Side-chain swaps in an antibody against a Rhynchospora pubera BTB/POZ protein

The target, from a BTB/POZ domain containing protein of Rhynchospora pubera: MSSNILYQDLLVAANRYQLEGLKTLCEERLRRTISVDTVVSLLIVAGQHNWDYLKEECFEFIADRNNFEVAFRSEFDHLIRSYPSLMGELRQKVLSAN

The starting antibody Fv: VH: EVQLVESGGGLVQPKGSLKLSCAASGFKFSLFRMNWVRQAPGKGLEWVARIRFLNDEDVTYYADSVKDRFTISRDDSQSMLYLQMNNLKTEDTAMYYCVRGRFNYWGQGTSVTVSS VL: DIQMTQSPASLSASVGETVTITCRASGNIDNGLAWFQQKQGKSPQLLVYNANNLKDGVPSRFSGSGSGTQYSLKINSLQPEDFGSYYCQHESYSSVTFGGGTKLEIK

Modelled complex:
Amino acid sequence: MSSNILYQDLLVAANRYQLEGLKTLCEERLRRTISVDTVVSLLIVAGQHNWDYLKEECFEFIADRNNFEVAFRSEFDHLIRSYPSLMGELRQKVLSAN
Amino acid sequence: EVQLVESGGGLVQPKGSLKLSCAASGFKFSLFRMNWVRQAPGKGLEWVARIRFLNDEDVTYYADSVKDRFTISRDDSQSMLYLQMNNLKTEDTAMYYCVRGRFNYWGQGTSVTVSS
Amino acid sequence: DIQMTQSPASLSASVGETVTITCRASGNIDNGLAWFQQKQGKSPQLLVYNANNLKDGVPSRFSGSGSGTQYSLKINSLQPEDFGSYYCQHESYSSVTFGGGTKLEIK
Repeated sequence: MSSNILYQDLLVAANRYQLEGLKTLCEERLRRTISVDTVVSLLIVAGQHNWDYLKEECFEFIADRNNFEVAFRSEFDHLIRSYPSLMGELRQKVLSAN
Repeated sequence: EVQLVESGGGLVQPKGSLKLSCAASGFKFSLFRMNWVRQAPGKGLEWVARIRFLNDEDVTYYADSVKDRFTISRDDSQSMLYLQMNNLKTEDTAMYYCVRGRFNYWGQGTSVTVSS
Repeated sequence: DIQMTQSPASLSASVGETVTITCRASGNIDNGLAWFQQKQGKSPQLLVYNANNLKDGVPSRFSGSGSGTQYSLKINSLQPEDFGSYYCQHESYSSVTFGGGTKLEIK
């Protein structure tokens, strides 16, 4: 968890200073930390900073049927209340038929 | 339930062409990266190609061994994955597997034999 | 690109034994490693992802461990259904590399 937070901070800095190589490295490391415990928080951060690769990986993870349990976590409540646009995107891409 | 069904394999001569298909069902196909992985008889696994949809366009990646000869593509409206294989060589002889993004779902494979 | 060196290439063991298969990466992969099982005539099946996370439905006698460049798959108390081939794997956004495989045979 501490290295996940380190890579998030580093990715924010890399994005701010337009260091594309470092940005790619950080996204690669963060994608390896996606789990039922982290995916919603990672999705929120990725959505806030337009980290498209990481965001799509989070959607793919949530769409995996075995990971549906994340829908019952308190972080989904936070997503619904505080990030309605991102929640709308999640519903459209992941939870809708077709 | 997730299903991936490959087809289109067969016997082909060197320098020939073949197009493999994978019919997907049981999930929202357009959301997932897709891969082809192959296995030569009695040999190990070798990744061939990947396709993902990002920012309204397909992004593709290839193993060096097949680059410029193979083309991965998808039709999201029909939930189909394809592999166009051109200029085939005997070393392309293998079982070809359709594999979903996180490698947790594999098809049963379709066999390709490149022989004179 | 990262190269994956898997050992041993083959291994003979009896039911009830414990075996370990190893995989070495040519550079640090920070737990970005998966293990697959392939039974004779079947498609590969994911066992372990991110070095030490067991896929749902995989028996607890399987475990993954390691860090940096050195990783292992351990199979405790081998069962008849565990014989087959095993592969490690690393992936990035642009490429995927498998180890050479380990054939696990009944002694």

Antibody residues carry H: for the heavy chain or L: for the light, numbered sequentially along each chain, and target residues have no prefix. Every structure and every effect on binding here was computed by a predictive model, and none was measured.

The site had three parts. The light chain faced a helix bearing E27, E28, R29, R31 and R32. The heavy-chain CDR loops covered an acidic stretch from D52 to D64, and CDR-H1 also reached the target's tail around K93 to N98. Each variant was built on the best design so far and compared with it, and its swaps were kept only if it came out ahead.

The first swap was L:D30→L in CDR-L1, where the aspartate lay against R29 and formed a salt bridge with it. In a word, the prediction was worse. The leucine only grazed L25, R29 and R32, which in this setting was probably poor compensation for the charge pair.

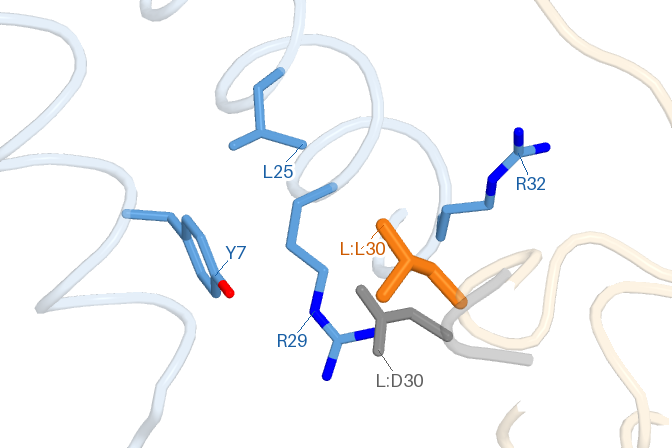
L:D30→L beside Y7, L25, R29 and R32, with the old side chain gray, the new one orange and target residues blue. The close-ups each come from a single predicted structure, whose polar contacts are dashed; a bond that most other predictions lack is treated as absent in the text.

L:G32→P replaced a CDR-L1 glycine that just brushed R32. Predicted binding fell sharply, and the variant could not be placed on the target with confidence. So slight a contact does not explain that, but proline restricts the backbone and may have distorted the loop.

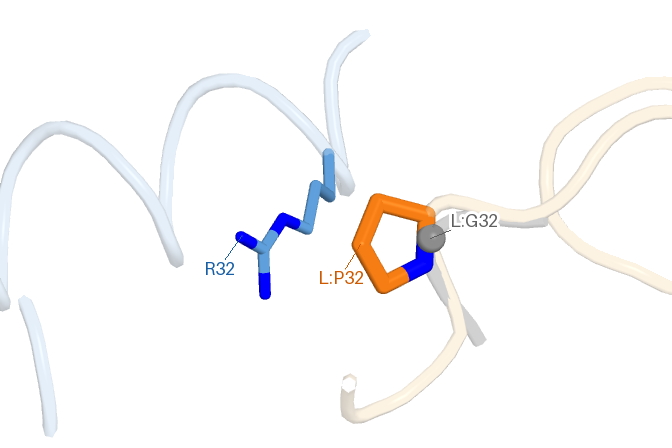
L:G32→P near R32, with the variant overlaid on the earlier design's pose.

H:L31→A came together with L:E91→D. The CDR-H1 leucine had rested on V94, and the CDR-L3 glutamate had a salt bridge with R31. The consequence was stronger predicted binding, and both swaps were kept. The alanine only skimmed E60, A63 and K93, while the aspartate retained the bridge and added a backbone hydrogen bond to R31. Shorter side chains may have let the loops settle better, though neither swap was tested alone.

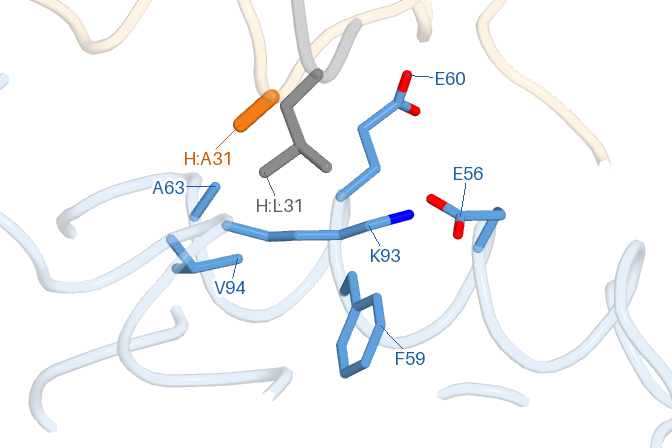
H:L31→A among E56, F59, E60, A63, K93 and V94.

Next came H:K28→T with L:D91→Y. The CDR-H1 lysine lay along K93 and V94 and hydrogen-bonded to S96, while the aspartate held R31. I would sum up the prediction as far worse. There was no reliable pose to inspect. I suspect the tyrosine, which put a bulky neutral ring where an acid had met arginine, but the threonine could have contributed.

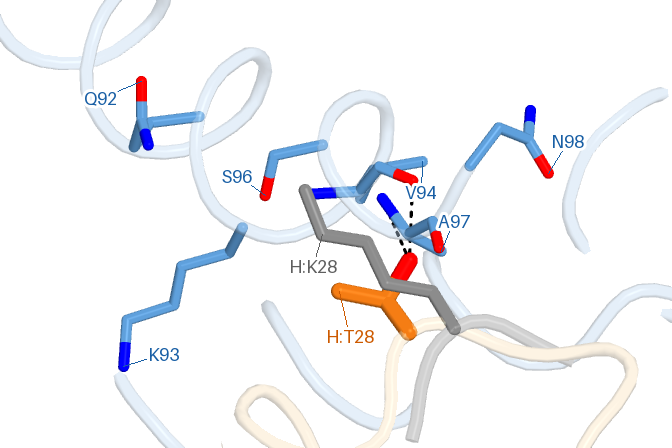
H:K28→T beside the target's tail, Q92 to V94 and S96 to N98.

H:R33→K changed a CDR-H1 arginine that bridged to E57 and E60 but also sat close to the positive R31. Predicted binding went up, and the lysine was carried forward. It preserved the salt bridges and the backbone hydrogen bond to E60 without the close approach to R31. It probably satisfied the acids at less cost in repulsion.

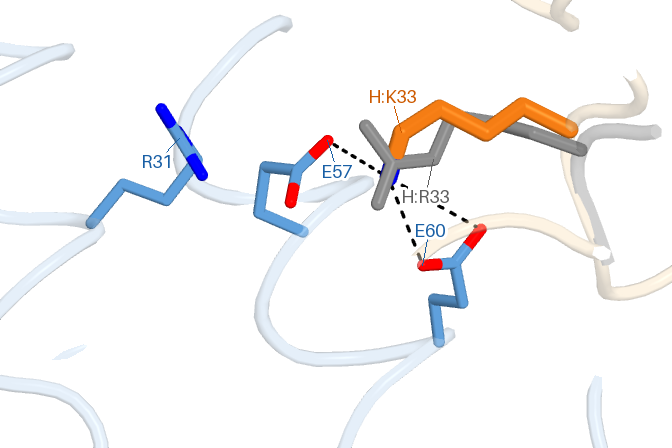
H:R33→K with R31, E57 and E60.

H:F29→Y added a hydroxyl to a CDR-H1 phenylalanine that had only glancing contact with N98. The result was preserved binding in the model. The tyrosine made a backbone hydrogen bond to N98, but a bond to the very end of a chain, which is often mobile, may be worth little.

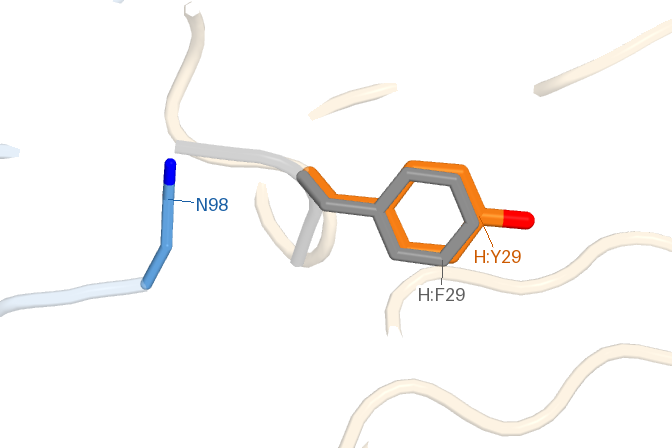
H:F29→Y next to N98.

H:F32→I was paired with H:N104→L. The CDR-H1 ring covered E60, A63 and D64, and the CDR-H3 asparagine hydrogen-bonded to D64. The one-word prediction was worse. The isoleucine reached only E60, the leucine lay against D64 with no way to bond to it, and H:K28 lost its hold on V94 and S96. Replacing a carboxylate's polar partner with hydrocarbon was a plausible cost, though the swaps were not separated.

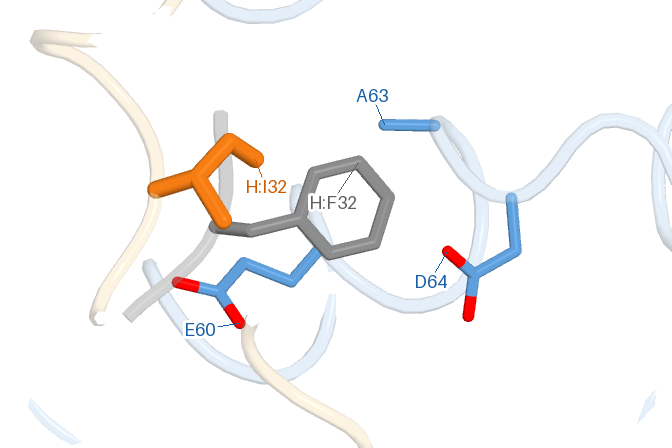
H:F32→I against E60, A63 and D64.

H:K28→Y replaced the lysine that ran along K93 and V94 and hydrogen-bonded to S96. Modelled binding dropped below that of the best design so far. The ring leaned on V94 and A97 but made no hydrogen bonds, suggesting that polar contact with the tail mattered more here than added bulk.

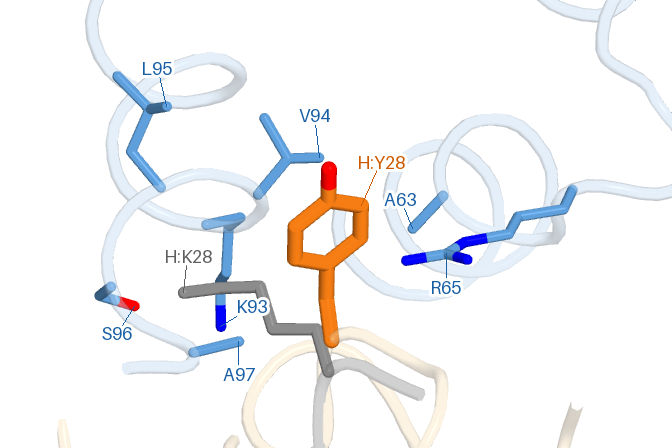
H:K28→Y near A63, R65 and the stretch from K93 to A97.

H:G101→D gave a side chain to a CDR-H3 glycine that had scarcely met E60. The consequence was weaker predicted binding. The new carboxylate sat close to that of E60, so repulsion was a likely cause, perhaps along with crowding or the loss of glycine's flexibility.

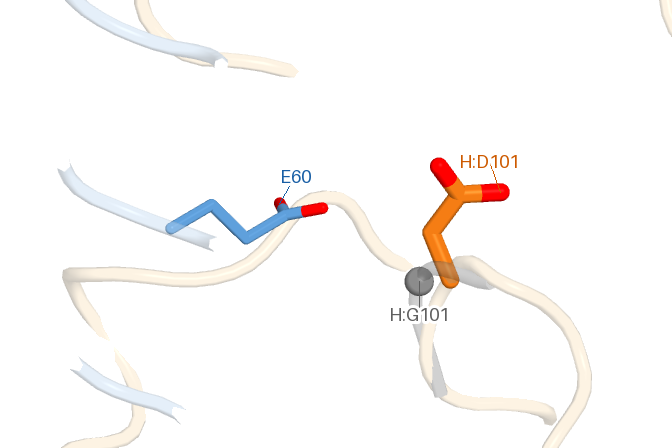
H:G101→D beside E60.

H:R52→E was combined with L:S92→L. The CDR-H2 arginine lay on Y53 and bridged to E57, while the CDR-L3 serine lightly touched E28 and R31. The prediction, in a word, was neutral. The glutamate had no lasting contact with the target, but the leucine settled against T24 and E28, and H:R102 shifted toward R31 and Y53. Gains may have offset losses, or the arginine's bridge may have been dispensable.

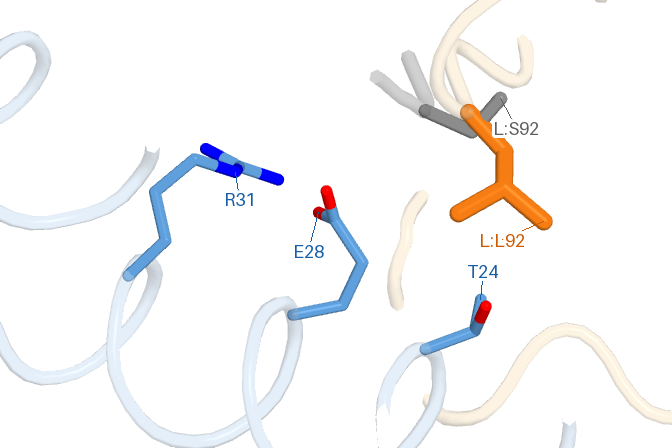
L:S92→L with T24, E28 and R31.

H:N55→Y and H:G101→N enlarged residues that by then only brushed D52 and E60, respectively. Predicted binding went down. The tyrosine rested on D52 and the asparagine hydrogen-bonded to E60, but H:R102 lost its bond to the E57 backbone and L:N50 came off R32. With aspartate also unfavorable at H:101, I suspect that position disliked a side chain even without charge, although the tyrosine could share the blame.

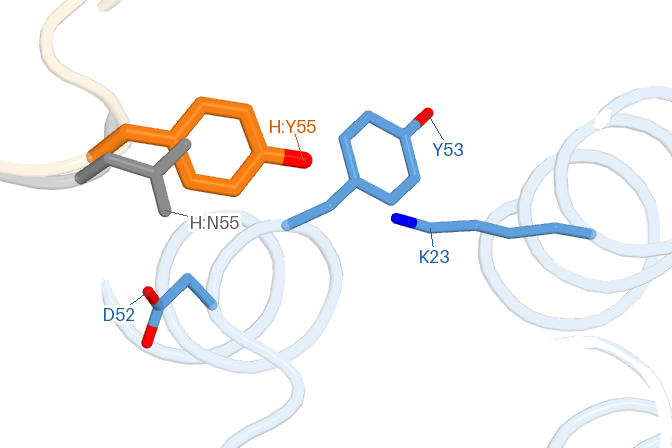
H:N55→Y near K23, D52 and Y53.

H:K28→S came with L:Y93→Q. The lysine still contacted K93, V94 and S96, and the CDR-L3 tyrosine lay against T24 and Y53 with a backbone hydrogen bond to E28. The outcome was strengthened binding in the model, and both swaps joined the best design so far. The serine bonded to the K93 backbone, while the glutamine bonded to E27 and E28 and stayed against Y53. An amide plausibly suited those acids better than a ring did, but the gain belonged to the pair.

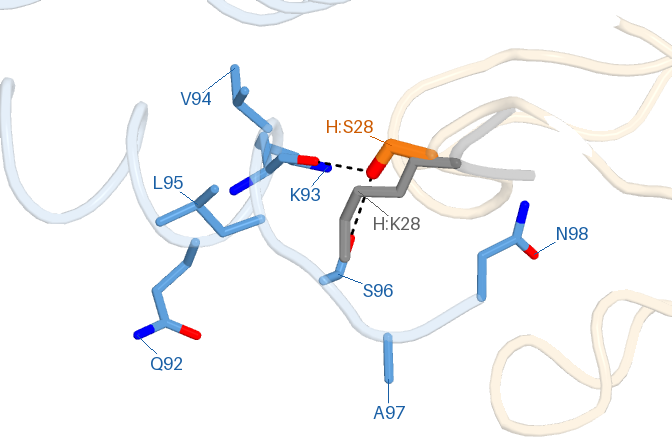
H:K28→S alongside the tail from Q92 to N98.

H:S28→K restored the lysine in place of the serine bonded to K93, and L:N50→E changed a CDR-L2 asparagine resting on R32. I would call the prediction neutral. The lysine bonded to S96, and the glutamate lay on R32 without forming a salt bridge. This hinted that either serine or lysine would serve at H:28, and that the previous gain owed more to L:Q93, though the second swap clouded the comparison.

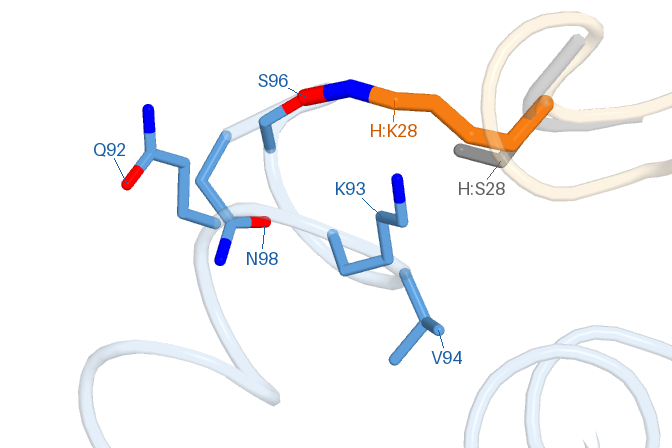
H:S28→K with Q92, K93, V94, S96 and N98.

L:N50→E was then tried with L:S92→N, replacing the asparagine on R32 and a serine that grazed E28. Computed binding stayed flat. The glutamate again simply lay against R32, and the new asparagine found no stable partner. Placing an acid beside an arginine apparently offered little when the charges did not pair.

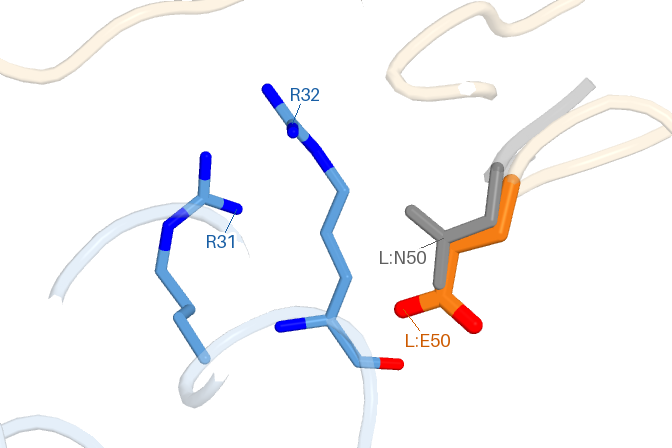
L:N50→E beside R31 and R32.

Another variant combined L:D91→E with L:S92→N. At this point the aspartate held R31 through a backbone hydrogen bond, and the serine just reached E28. The consequence was essentially unchanged predicted binding. The glutamate only skirted E28, R31 and R32, while the asparagine lay against E28. Either acid seemed acceptable at L:91 in this background.

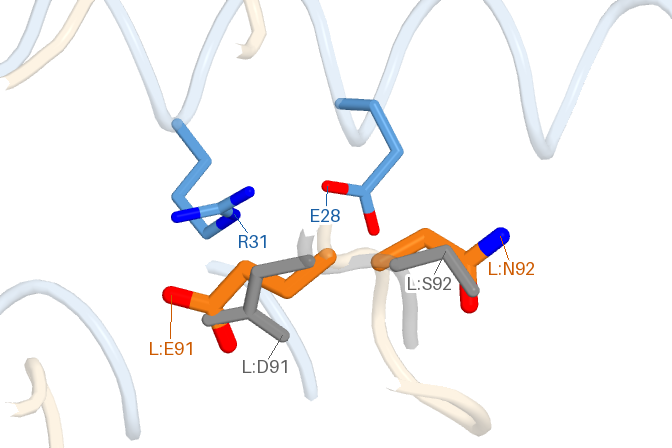
L:D91→E and L:S92→N with E28 and R31.

H:S30→Q and H:F32→G altered CDR-H1, where the serine bonded to S96 and the ring covered E60, A63 and D64. Summed up in a word, the prediction was neutral. The glycine kept only a trace of contact with E60, but the glutamine bonded to the Q92 backbone and lay along K93, and H:A31 reached F59. These contacts may have made up for the ring. Its apparent dispensability also cast more suspicion on H:N104→L in the earlier pair.

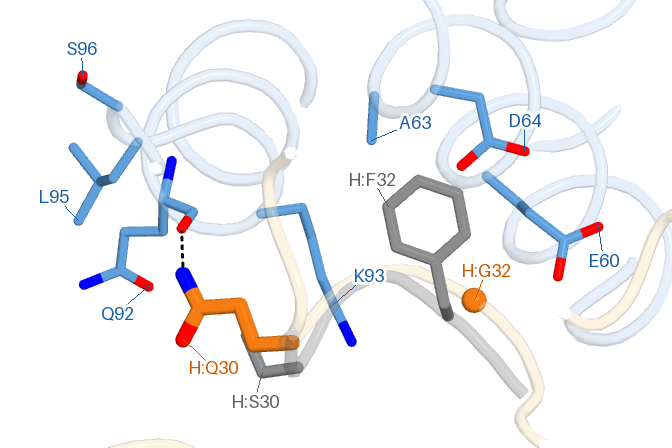
H:S30→Q and H:F32→G among E60, A63, D64, Q92, K93, L95 and S96.

H:S30→A was paired with L:D30→L, removing the serine that bonded to S96 and the aspartate that bridged to R29. Predicted binding held level with the best design so far. The alanine hardly reached K93, but this time the leucine sat firmly against L25 and R29 and retained the aspartate's backbone bond to R32. That closer fit may explain why losing the salt bridge was tolerated here and not at the start.

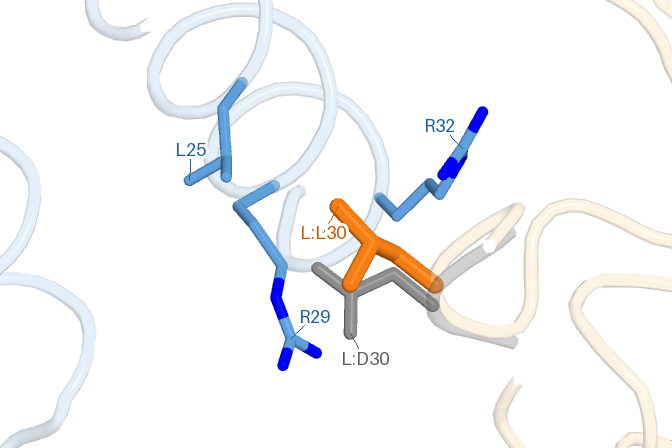
L:D30→L with L25, R29 and R32.

The best design overall carried H:K28→S, H:L31→A, H:R33→K, L:E91→D and L:Y93→Q. It had a confidently modelled interface and was predicted to bind far better than the starting antibody.

Its sequence: VH: EVQLVESGGGLVQPKGSLKLSCAASGFSFSAFKMNWVRQAPGKGLEWVARIRFLNDEDVTYYADSVKDRFTISRDDSQSMLYLQMNNLKTEDTAMYYCVRGRFNYWGQGTSVTVSS VL: DIQMTQSPASLSASVGETVTITCRASGNIDNGLAWFQQKQGKSPQLLVYNANNLKDGVPSRFSGSGSGTQYSLKINSLQPEDFGSYYCQHDSQSSVTFGGGTKLEIK

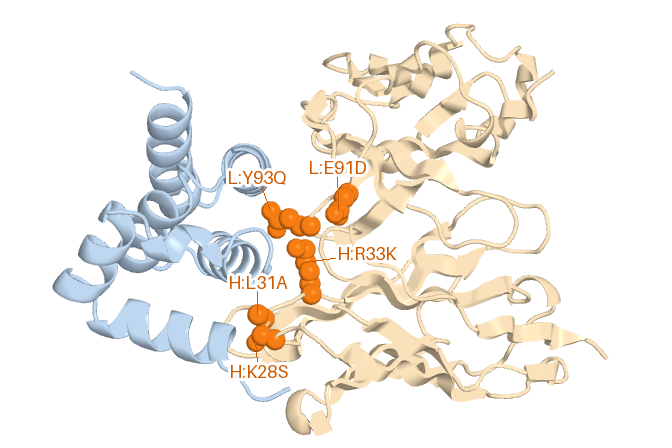
The final complex, with the target pale blue, the binder pale orange and side chains that differ from the start shown as orange spheres.

What the predictions favored against this target was well-placed charge and hydrogen bonding, with little reward for bulk. The acidic stretch was held by H:K33 and H:R102 at E57 and E60, and by H:R100 and H:N104 at D64. Lysine at H:33 was the only gain traced to a single swap, probably because it met the acids while keeping clear of R31. Opposite the first helix, the favored residues were an acid at L:91 near R31 and glutamine at L:93 for E27 and E28. Aspartate at L:30 suited R29, although leucine passed in one setting. By the tail, the best design had a small residue at H:31 and a hydrogen-bonding one at H:28, where serine and lysine both served.

The predictions argued for keeping glycine at L:32 and H:101, and against proline at the former, an acid beside E60 or tyrosine at H:28. On the weaker evidence of paired swaps, they also disfavored tyrosine at L:91 and leucine at H:104. H:29, H:30, L:50 and L:92 tolerated the changes tried, without any predicted gain.